# Designing a minibinder against a succinylglutamate desuccinylase/aspartoacylase domain protein

A histidine sits at the end of a helix in this target, offering a ring that can both form hydrogen bonds and rest against nonpolar side chains. Beside it lies a small hydrophobic patch of two isoleucines and a leucine. The target is a succinylglutamate desuccinylase/aspartoacylase catalytic domain-containing protein, and its partner is an 83-residue minibinder.

Target sequence: MAKVKINRPFSLLGESVGVGERKTLALEAAKLYTHSPLNIPIEVVNGVMEGPVLMVCAAIHGDELNGVEVVRQLIAKIDPSQLRGTIIAVPIVNVFGFIHKSRYLPDRRDMNRSFPGSERGSLAGRMAYMFFNQVAIHCTHIIDLHTGAIHRTNLPQIRANLADEATAEMAKAFGTPAVIDASLRNGSLRSEAANLGIPVITYEAGEALRFDPIAIAAGVQGVDYVMRHLKMIRGKRPKKLPDPIIAGSTSWIRAEVDGIVRAQVSLGEHVTKGQVLAYISSPLGDSELELLAPKGGIVIGQQTMPLVNEGDAVFHLAYFANDNSLVEQQLENFIDEINDLDDELKTAELNN

Starting design: GILYVSRRDYEAAEAVYRFVQELKRQGKTRDRQVFFGIDELNKFEVSPEGRHAVQKALVQARRYELDVVEALRALLERLRVRR

Predicted complex (target, then binder):
């Protein structure tokens, strides 16, 4: 009989969270002009058994709201008496951006370009430095929840450095239809944590400034699946999941003229070389140009504003490294899962 | 390989090493050693390169379940103070 290892109290921010307990902590990000503190809220859920320290954080861009709701639902459902390890739940990292409904900090810098940061300097640099050195570095694994930008919606997807085996396993476990092998961008949380050997995956789903119920449900489910993968909670995934489609490259398809966009494809649709993705028309209808797919792929991102200038990104396509026949089977399995999830959400709305 | 750092960086790394060594002597488990080693480093003003080196030693000791004191000692053996 293997011995079960009882957990120990978990310390963070000078506070102690007892075995099988939870505690709300606050990390002072800065002071307002009135010298009132502006805090990053953190929930620590310390399990009864030893295990990983998983951070689930959202709103590093303050207008990316789906993850805020994912974290809220996670906090509501975690039972520390059934938890192996520790959850650090951070619903809002960029508290300044969140208050202002903005991707950016008040100094107009992107916090996710400001890691590792510095003790002194710009607000963005100081917040990145403090969050990383006081919280993120204590984590063994990180899930970072994002959406597309304003007027840009993303298919539920994971972006991760798949060269790292532990990271790749987390990415696959999450259960999104697509996993993008993404290089580490200097200045990101993901890049700084990865440089130290902390596995990080980034969930991208939905659009800034609005809730997307499917993206939220898929995020909650994906966090649960990663927790099961890390053996933080018992049990198998409740549903059979297909292997994700792994894309080694992506590109943005840009408008070639100014105009009004009428999309002919949707998120998650498989497209072929030369397929019409959209029509771009003049307002009076005296000209109309086709925006074509340059090669076969899947639509993983789409602009939702139907007005473009030449050069604006309209679609984000992911390109497969694998055989087309395997890709078609994986897409069929994904469509089945999406329909099941959508049915569950619509049923919940009717029964509300 | 050899890592050239400032005297301040070297002194911080050495202080973290001695602190963790004491935690080990007190019977603290690996989890506590890494956690508090990271916290101890935060008390020092170091260069980004010095901070990264010590953080990496601690984080990788945690990830690969290595003896933390030995990981820090190995780091110190690779450090040289820049002239």
């Amino acid at each position: 009989m293997a011995k079960v290892k009882i957990n120990r109290p978990f310390s963070l921010l000078g506070e102690s969270v007892g075995v099988g307990e939870r505690k709300t902590l606050a990390l002072e990000a800065a002071k307002l002009y009135t010298h009132s503190p502006l805090n990053i809220p953190i929930e620590v859920v310390n399990g009864v058994m030893e295990g990983p320290v998983l951070m689930v954080c959202a709103a590093i861009h303050g207008d990316e709201l789906n993850g805020v709701e994912v974290v809220r639902q996670l906090i509501a459902k975690i039972d520390p008496s059934q938890l192996r390890g520790t959850i650090i739940a951070v619903p809002i990292v960029n508290v300044f951006g969140f208050i202002h409904k903005s991707r950016y900090l008040p100094d107009r810098r992107d916090m996710n370009r400001s890691f590792p940061g510095s003790e002194r300097g710009s607000l963005a640099g100081r917040m990145a430095y403090m969050f990383f050195n006081q919280v993120a570095i204590h984590c063994t694994h990180i899930i970072d929840l994002h959406t597309g930008a304003i007027h840009r919606t993303n298919l539920p997807q994971i972006r991760a450095n798949l060269a790292d085996e532990a990271t790749a396993e987390m990415a696959k476990a999450f259960g999104t239809p697509a996993v993008i092998d993404a290089s580490l961008r200097n200045g990101s949380l993901r890049s700084e944590a990865a440089n130290l050997g902390i596995p990080v995956i980034t969930y991208e789903a939905g659009e800034a400034l609005r809730f997307d119920p499917i993206a939220i449900a898929a995020g909650v489910q994906g966090v649960d699946y990663v927790m099961r993968h890390l053996k933080m909670i018992r049990g198998k995934r409740p549903k059979k999941l297909p292997d994700p489609i792994i894309a080694g490259s992506t590109s943005w398809i840009r408008a070639e003229v100014d105009g009004i966009v009428r999309a002919q494809v949707s998120l998650g649709e498989h497209v072929t070389k030369g397929q019409v993705l959209a029509y771009i028309s003049s307002p009076l209808g005296d000209s109309e140009l086709e925006l074509l797919a340059p090669k076969g792929g899947i639509v993983i991102g789409q602009q939702t504003m139907p007005l473009v200038n030449e050069g604006d990104a309209v679609f984000h396509l992911a390109y497969f490294a694998n055989d087309n026949s395997l890709v078609e089977q994986q897409l069929e399995n994904f469509i089945d899962e999406i329909n099941d999830l959508d049915d569950e959400l619509k049923t919940a709305e009717l029964n509300n | 390989g050899i890592l050239y750092v400032s005297r301040r960086d070297y002194e911080a790394a050495e202080a973290v090493y001695r602190f963790v060594q004491e935690l080990k002597r007190q019977g603290k488990t690996r989890d506590r050693q890494v956690f508090f080693g990271i916290d101890e480093l935060n008390k020092f003003e170091v260069s980004p390169e010095g901070r990264h080196a010590v953080q990496k030693a601690l984080v990788q000791a945690r990830r690969y379940e290595l003896d933390v004191v030995e990981a820090l000692r190995a780091l110190l053996e690779r450090l040289r103070v820049r002239r």

The histidine is His138, and the patch consists of target Ile137, Leu196 and Ile198. The binder meets them with its second and third helices. All structures and outcomes here come from computation, and none has been measured. Each round makes one change to the running best, which is initially the starting design.

## Round 1: Q55W

Q55W, in binder helix 3, gives a much poorer predicted binder. Gln55 does two jobs, hydrogen-bonding to target Asn133 while lying against Ile137 and Leu196. With tryptophan, the binder has no reliable placement on the target. The rigid double ring is probably too large for this space, and it cannot reproduce the bonding geometry of an amide.

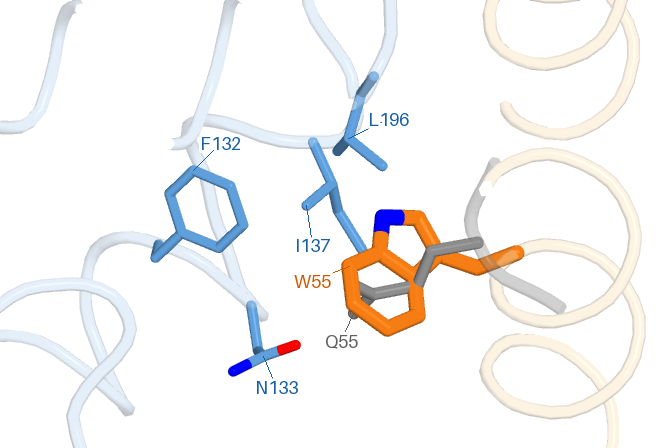
Q55W beside target Asn133, Ile137 and Leu196, with the old side chain in gray, the new one in orange and target residues in blue. In every panel, a dashed line is a polar contact in that particular model; the discussion ignores those that don't recur across predictions.

## Round 2: R62K

With R62K, also in helix 3, predicted binding is far weaker. Binder Arg62 hydrogen-bonds to the backbone of target Ile137, His138 and Cys139, whereas the lysine variant yields no trustworthy complex. Carbonyl oxygens at the end of a helix often lack partners, and arginine's flat guanidinium group can reach several at once. Lysine keeps the positive charge, so charge alone appears insufficient.

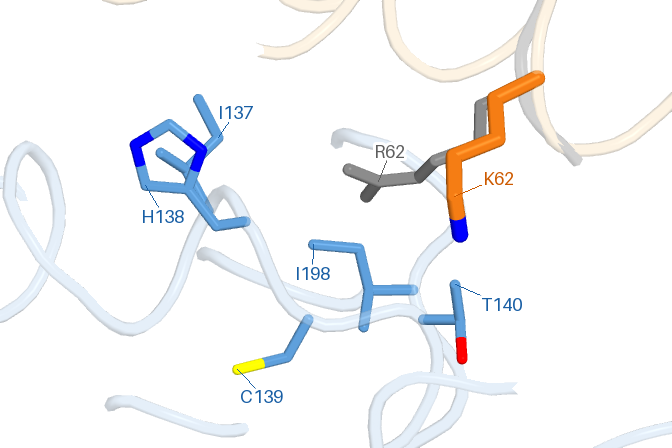
R62K overlaid on the earlier pose, near target Ile137, His138 and Cys139.

## Round 3: I38E

The helix 2 change I38E weakens predicted binding sharply. Binder Ile38 rests against target Ile137 and His138, and with glutamate there the docking becomes uncertain. A likely cause is the cost of pulling a carboxylate out of water and pressing it against a largely nonpolar surface.

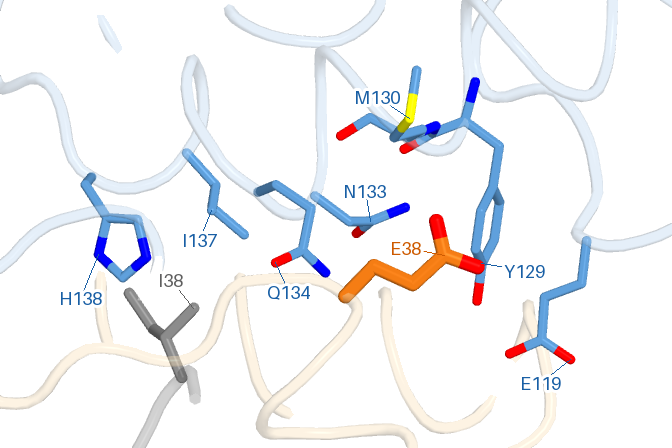
I38E laid onto the earlier pose, with target Asn133, Gln134, Ile137 and His138.

## Round 4: F35Y

F35Y adds one hydroxyl to a helix 2 side chain, and the result is a far poorer predicted binder. Binder Phe35 lies against target Ser11 and His138, but no dependable contacts can be assigned to the tyrosine. The ring may already be a tight fit, leaving no room for an extension at its tip.

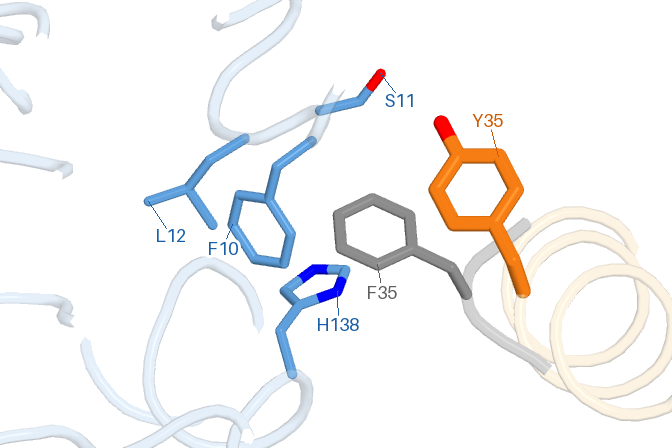
F35Y next to target Phe10, Ser11, Leu12 and His138.

## Round 5: R62M

Predicted binding is much weaker after R62M. Methionine is long and flexible like the binder's arginine, but its side chain cannot donate hydrogen bonds to the target backbone from Ile137 to Cys139. The variant finds no convincing pose, which suggests that length does not make up for those bonds.

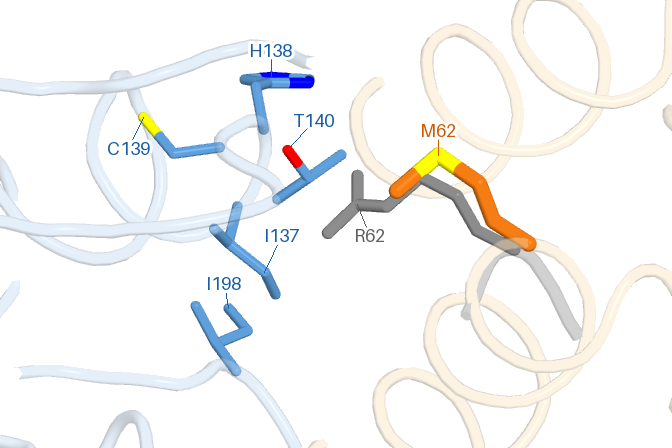
R62M superimposed on the earlier pose, beside target Ile137 through Thr140.

## Round 6: R62L

The R62L variant is a considerably poorer predicted binder. Leucine might seem suited to the nearby target Ile137 and Ile198, yet the complex is left poorly defined. Whatever hydrophobic contact it could offer apparently fails to repay the loss of arginine's bonds to the target backbone.

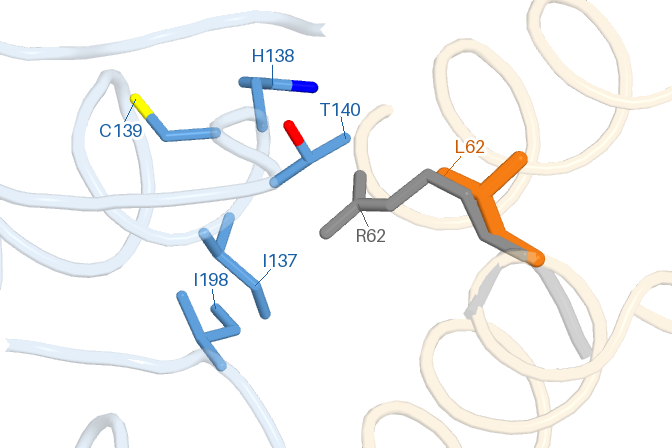
R62L placed on the earlier pose, near target Ile137, Cys139 and Ile198.

## Round 7: I38T

I38T leaves predicted binding far weaker. Threonine branches like isoleucine but is shorter and carries a hydroxyl, so it would cover less of target Ile137 and His138. Its actual contacts cannot be read with confidence. Together with I38E, the result suggests that binder position 38 needs nonpolar bulk, since even an uncharged polar replacement is costly.

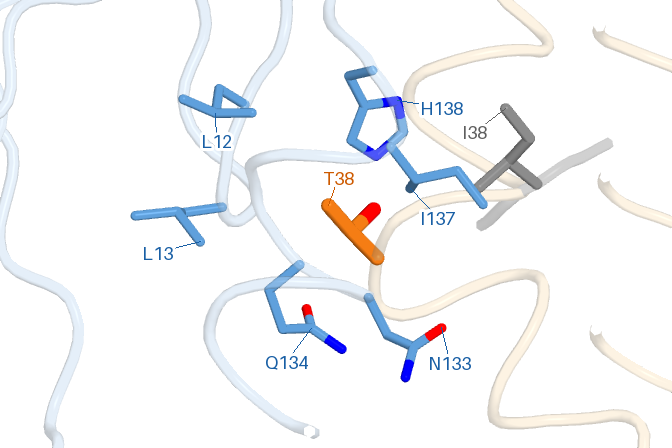
I38T overlaid on the earlier pose, among target Asn133, Gln134, Ile137 and His138.

## Round 8: K56T

In helix 3, K56T produces a much poorer predicted binder. Binder Lys56 leans on target Leu196, while the threonine variant has no settled position on the target. Lysine carries four methylene groups beneath its charge, and these can serve as a hydrophobic surface. Threonine probably lacks the reach, and it is also less favorable in a helix.

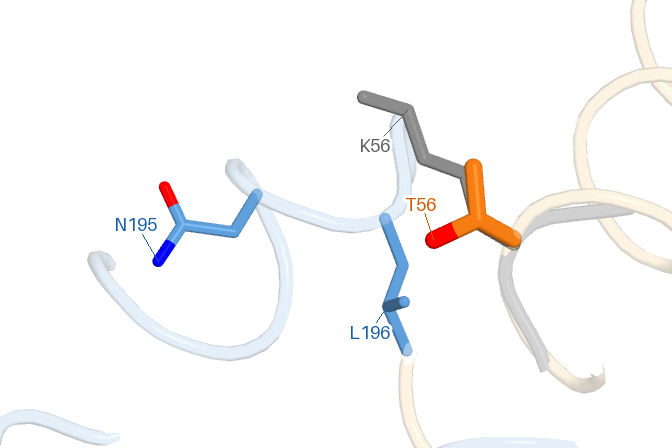
K56T laid onto the earlier pose, beside target Asn195 and Leu196.

## Round 9: R62E

Reversing the charge with R62E makes predicted binding greatly weaker, and no credible complex emerges. Where the binder's arginine donates hydrogen bonds to the backbone of target Ile137, His138 and Cys139, glutamate offers only acceptors. Its negative charge is also likely to be unwelcome among carbonyl oxygens.

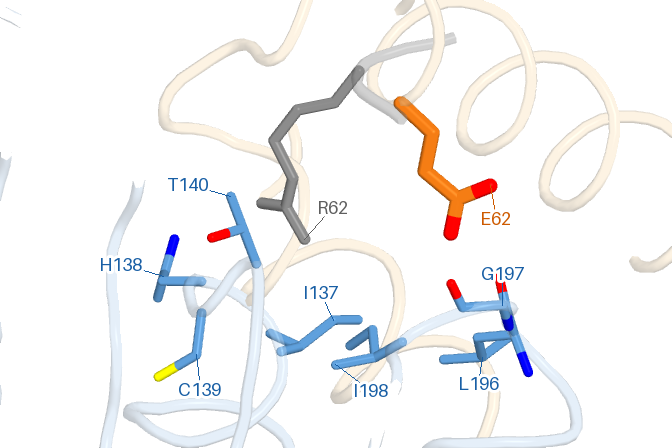
R62E superimposed on the earlier pose, with target Ile137 through Thr140 and Leu196 through Ile198.

## Round 10: R62H

R62H is a far poorer predicted binder than the running best. Histidine can donate a hydrogen bond, but it is shorter than arginine and usually uncharged, and this variant cannot be placed reliably. Taken with lysine, methionine, leucine and glutamate, it suggests that the target backbone around His138 favors arginine's combination of reach, charge and multiple donors.

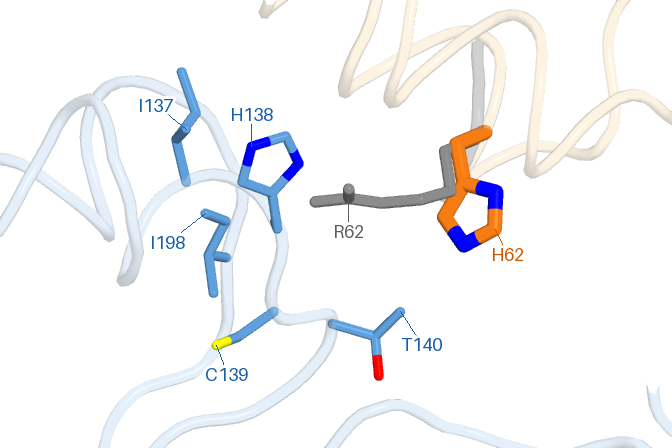
R62H placed on the earlier pose, next to target Ile137, His138 and Cys139.

## Round 11: N42Y

Predicted binding becomes much weaker with N42Y in helix 2. Binder Asn42 hydrogen-bonds to the backbone of target Asn133, and with tyrosine the arrangement of the two proteins is unclear. A short side chain reaching a backbone implies a close approach, which a large ring may obstruct. The starting design remains the running best.

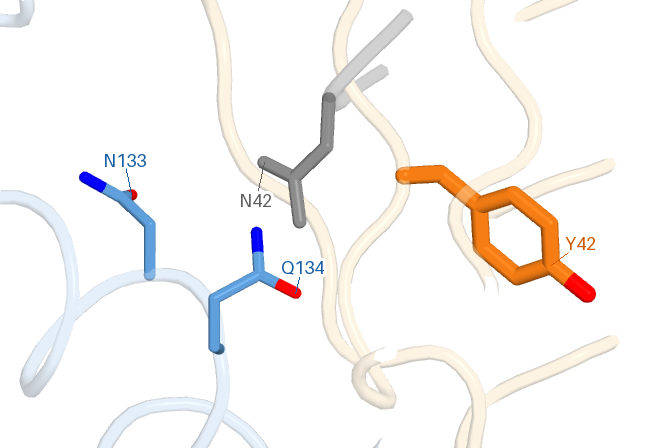
N42Y overlaid on the earlier pose, near target Asn133 and Gln134.

## Round 12: D31Q

Predicted binding becomes much stronger with D31Q in helix 2. Neither the binder's old aspartate nor its new glutamine keeps a consistent contact with the target, so the contacts do not explain the gain. Removing a negative charge could help at a distance, and glutamate generally suits a helix better, but both ideas are conjecture. D31Q is carried forward in the new running best.

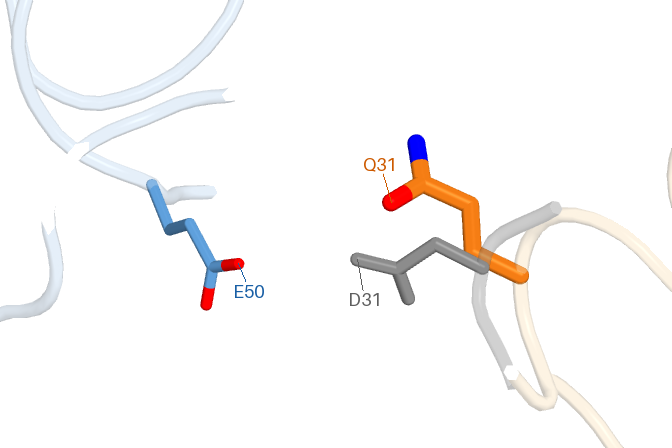
D31Q shown with target Glu50.

## Round 13: D39F

Adding D39F to the Gln31 design gives a substantially poorer predicted binder. In the running best, Asp39 on binder helix 2 hydrogen-bonds to target His138. Phenylalanine cannot make that bond, and the variant has no well-defined pose. The lost bond, the added bulk or both may be responsible, and Asp39 stays.

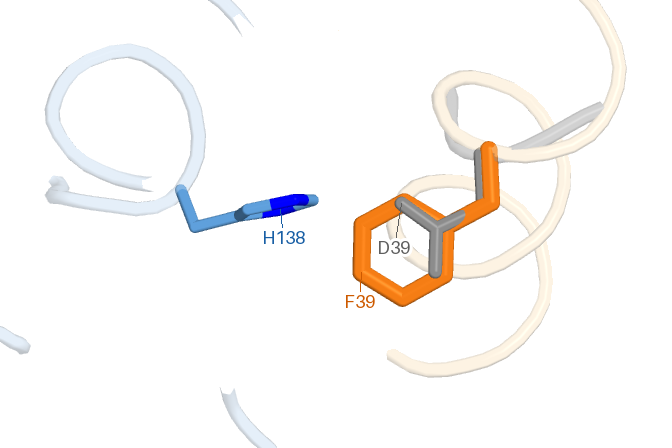
D39F laid onto the earlier pose, beside target His138.

## Round 14: F35N

F35N, made on the Gln31 design, gives a far better predicted binder and is kept. Binder Phe35 lies against target Ser11 and His138, whereas Asn35 leaves Ser11, stays against His138 and adds a hydrogen bond to it. A small polar side chain seems to fit here better than an aromatic ring, which agrees with the result for tyrosine.

Other contacts shift as well and may contribute. Binder Phe36 now touches target Ser11, and binder Lys56 gains a hydrogen bond to the backbone of target Asn195. Binder Arg32 no longer sits close to the like charge of target Arg8 and instead bonds to the backbone of target Pro9.

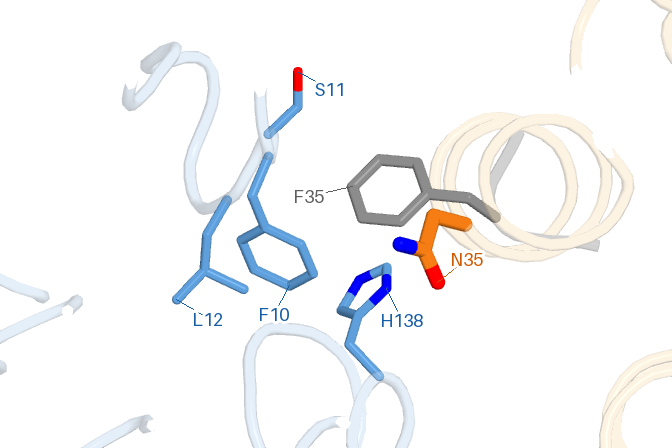
F35N next to target Phe10, Ser11, Leu12 and His138.

## The final design

The best design of the series carries D31Q and F35N. Its predicted binding is far stronger than that of the start, and its interface is modelled with confidence.

Final sequence: GILYVSRRDYEAAEAVYRFVQELKRQGKTRQRQVNFGIDELNKFEVSPEGRHAVQKALVQARRYELDVVEALRALLERLRVRR

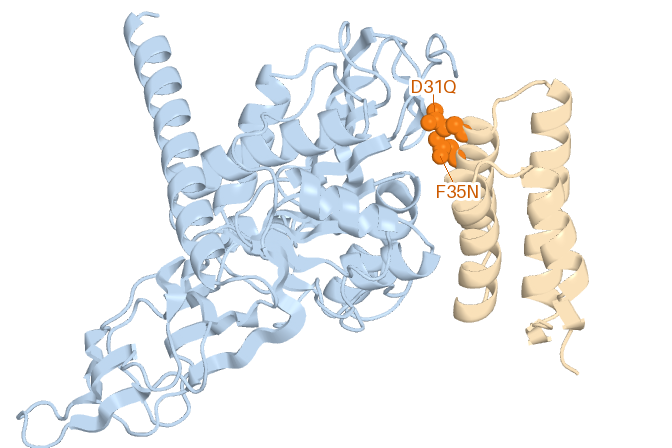
The whole final complex, with the target in pale blue, the binder in pale orange and the side chains from D31Q and F35N as orange spheres.

## What this target wants from a binder

Around target His138, the predictions favor short polar partners for the ring, binder Asn35 and Asp39, with nonpolar Ile38 alongside. They also favor arginine at binder position 62 over every replacement tried. In the final model it bonds to the backbone of target Ile137 and Cys139 and rests on Thr140.

Near target Asn133, the preferred side chains are the amides of binder Asn42 and Gln55, and near target Asn195 and Leu196, the long Lys56. Glutamine is favored over aspartate at binder position 31, despite having no steady contact. Binder Val59 covers the hydrophobic patch, while binder Glu45 and Arg63 form salt bridges with target Arg120 and Asp164, respectively, although no round tests these three positions.

The predictions argue against large aromatic side chains at binder positions 35, 39, 42 and 55, polar or charged ones at 38, and a short, branched threonine at 56. Overall, they favor a compact hydrophobic contact surrounded by hydrogen bonds from side chains whose size matches the space available.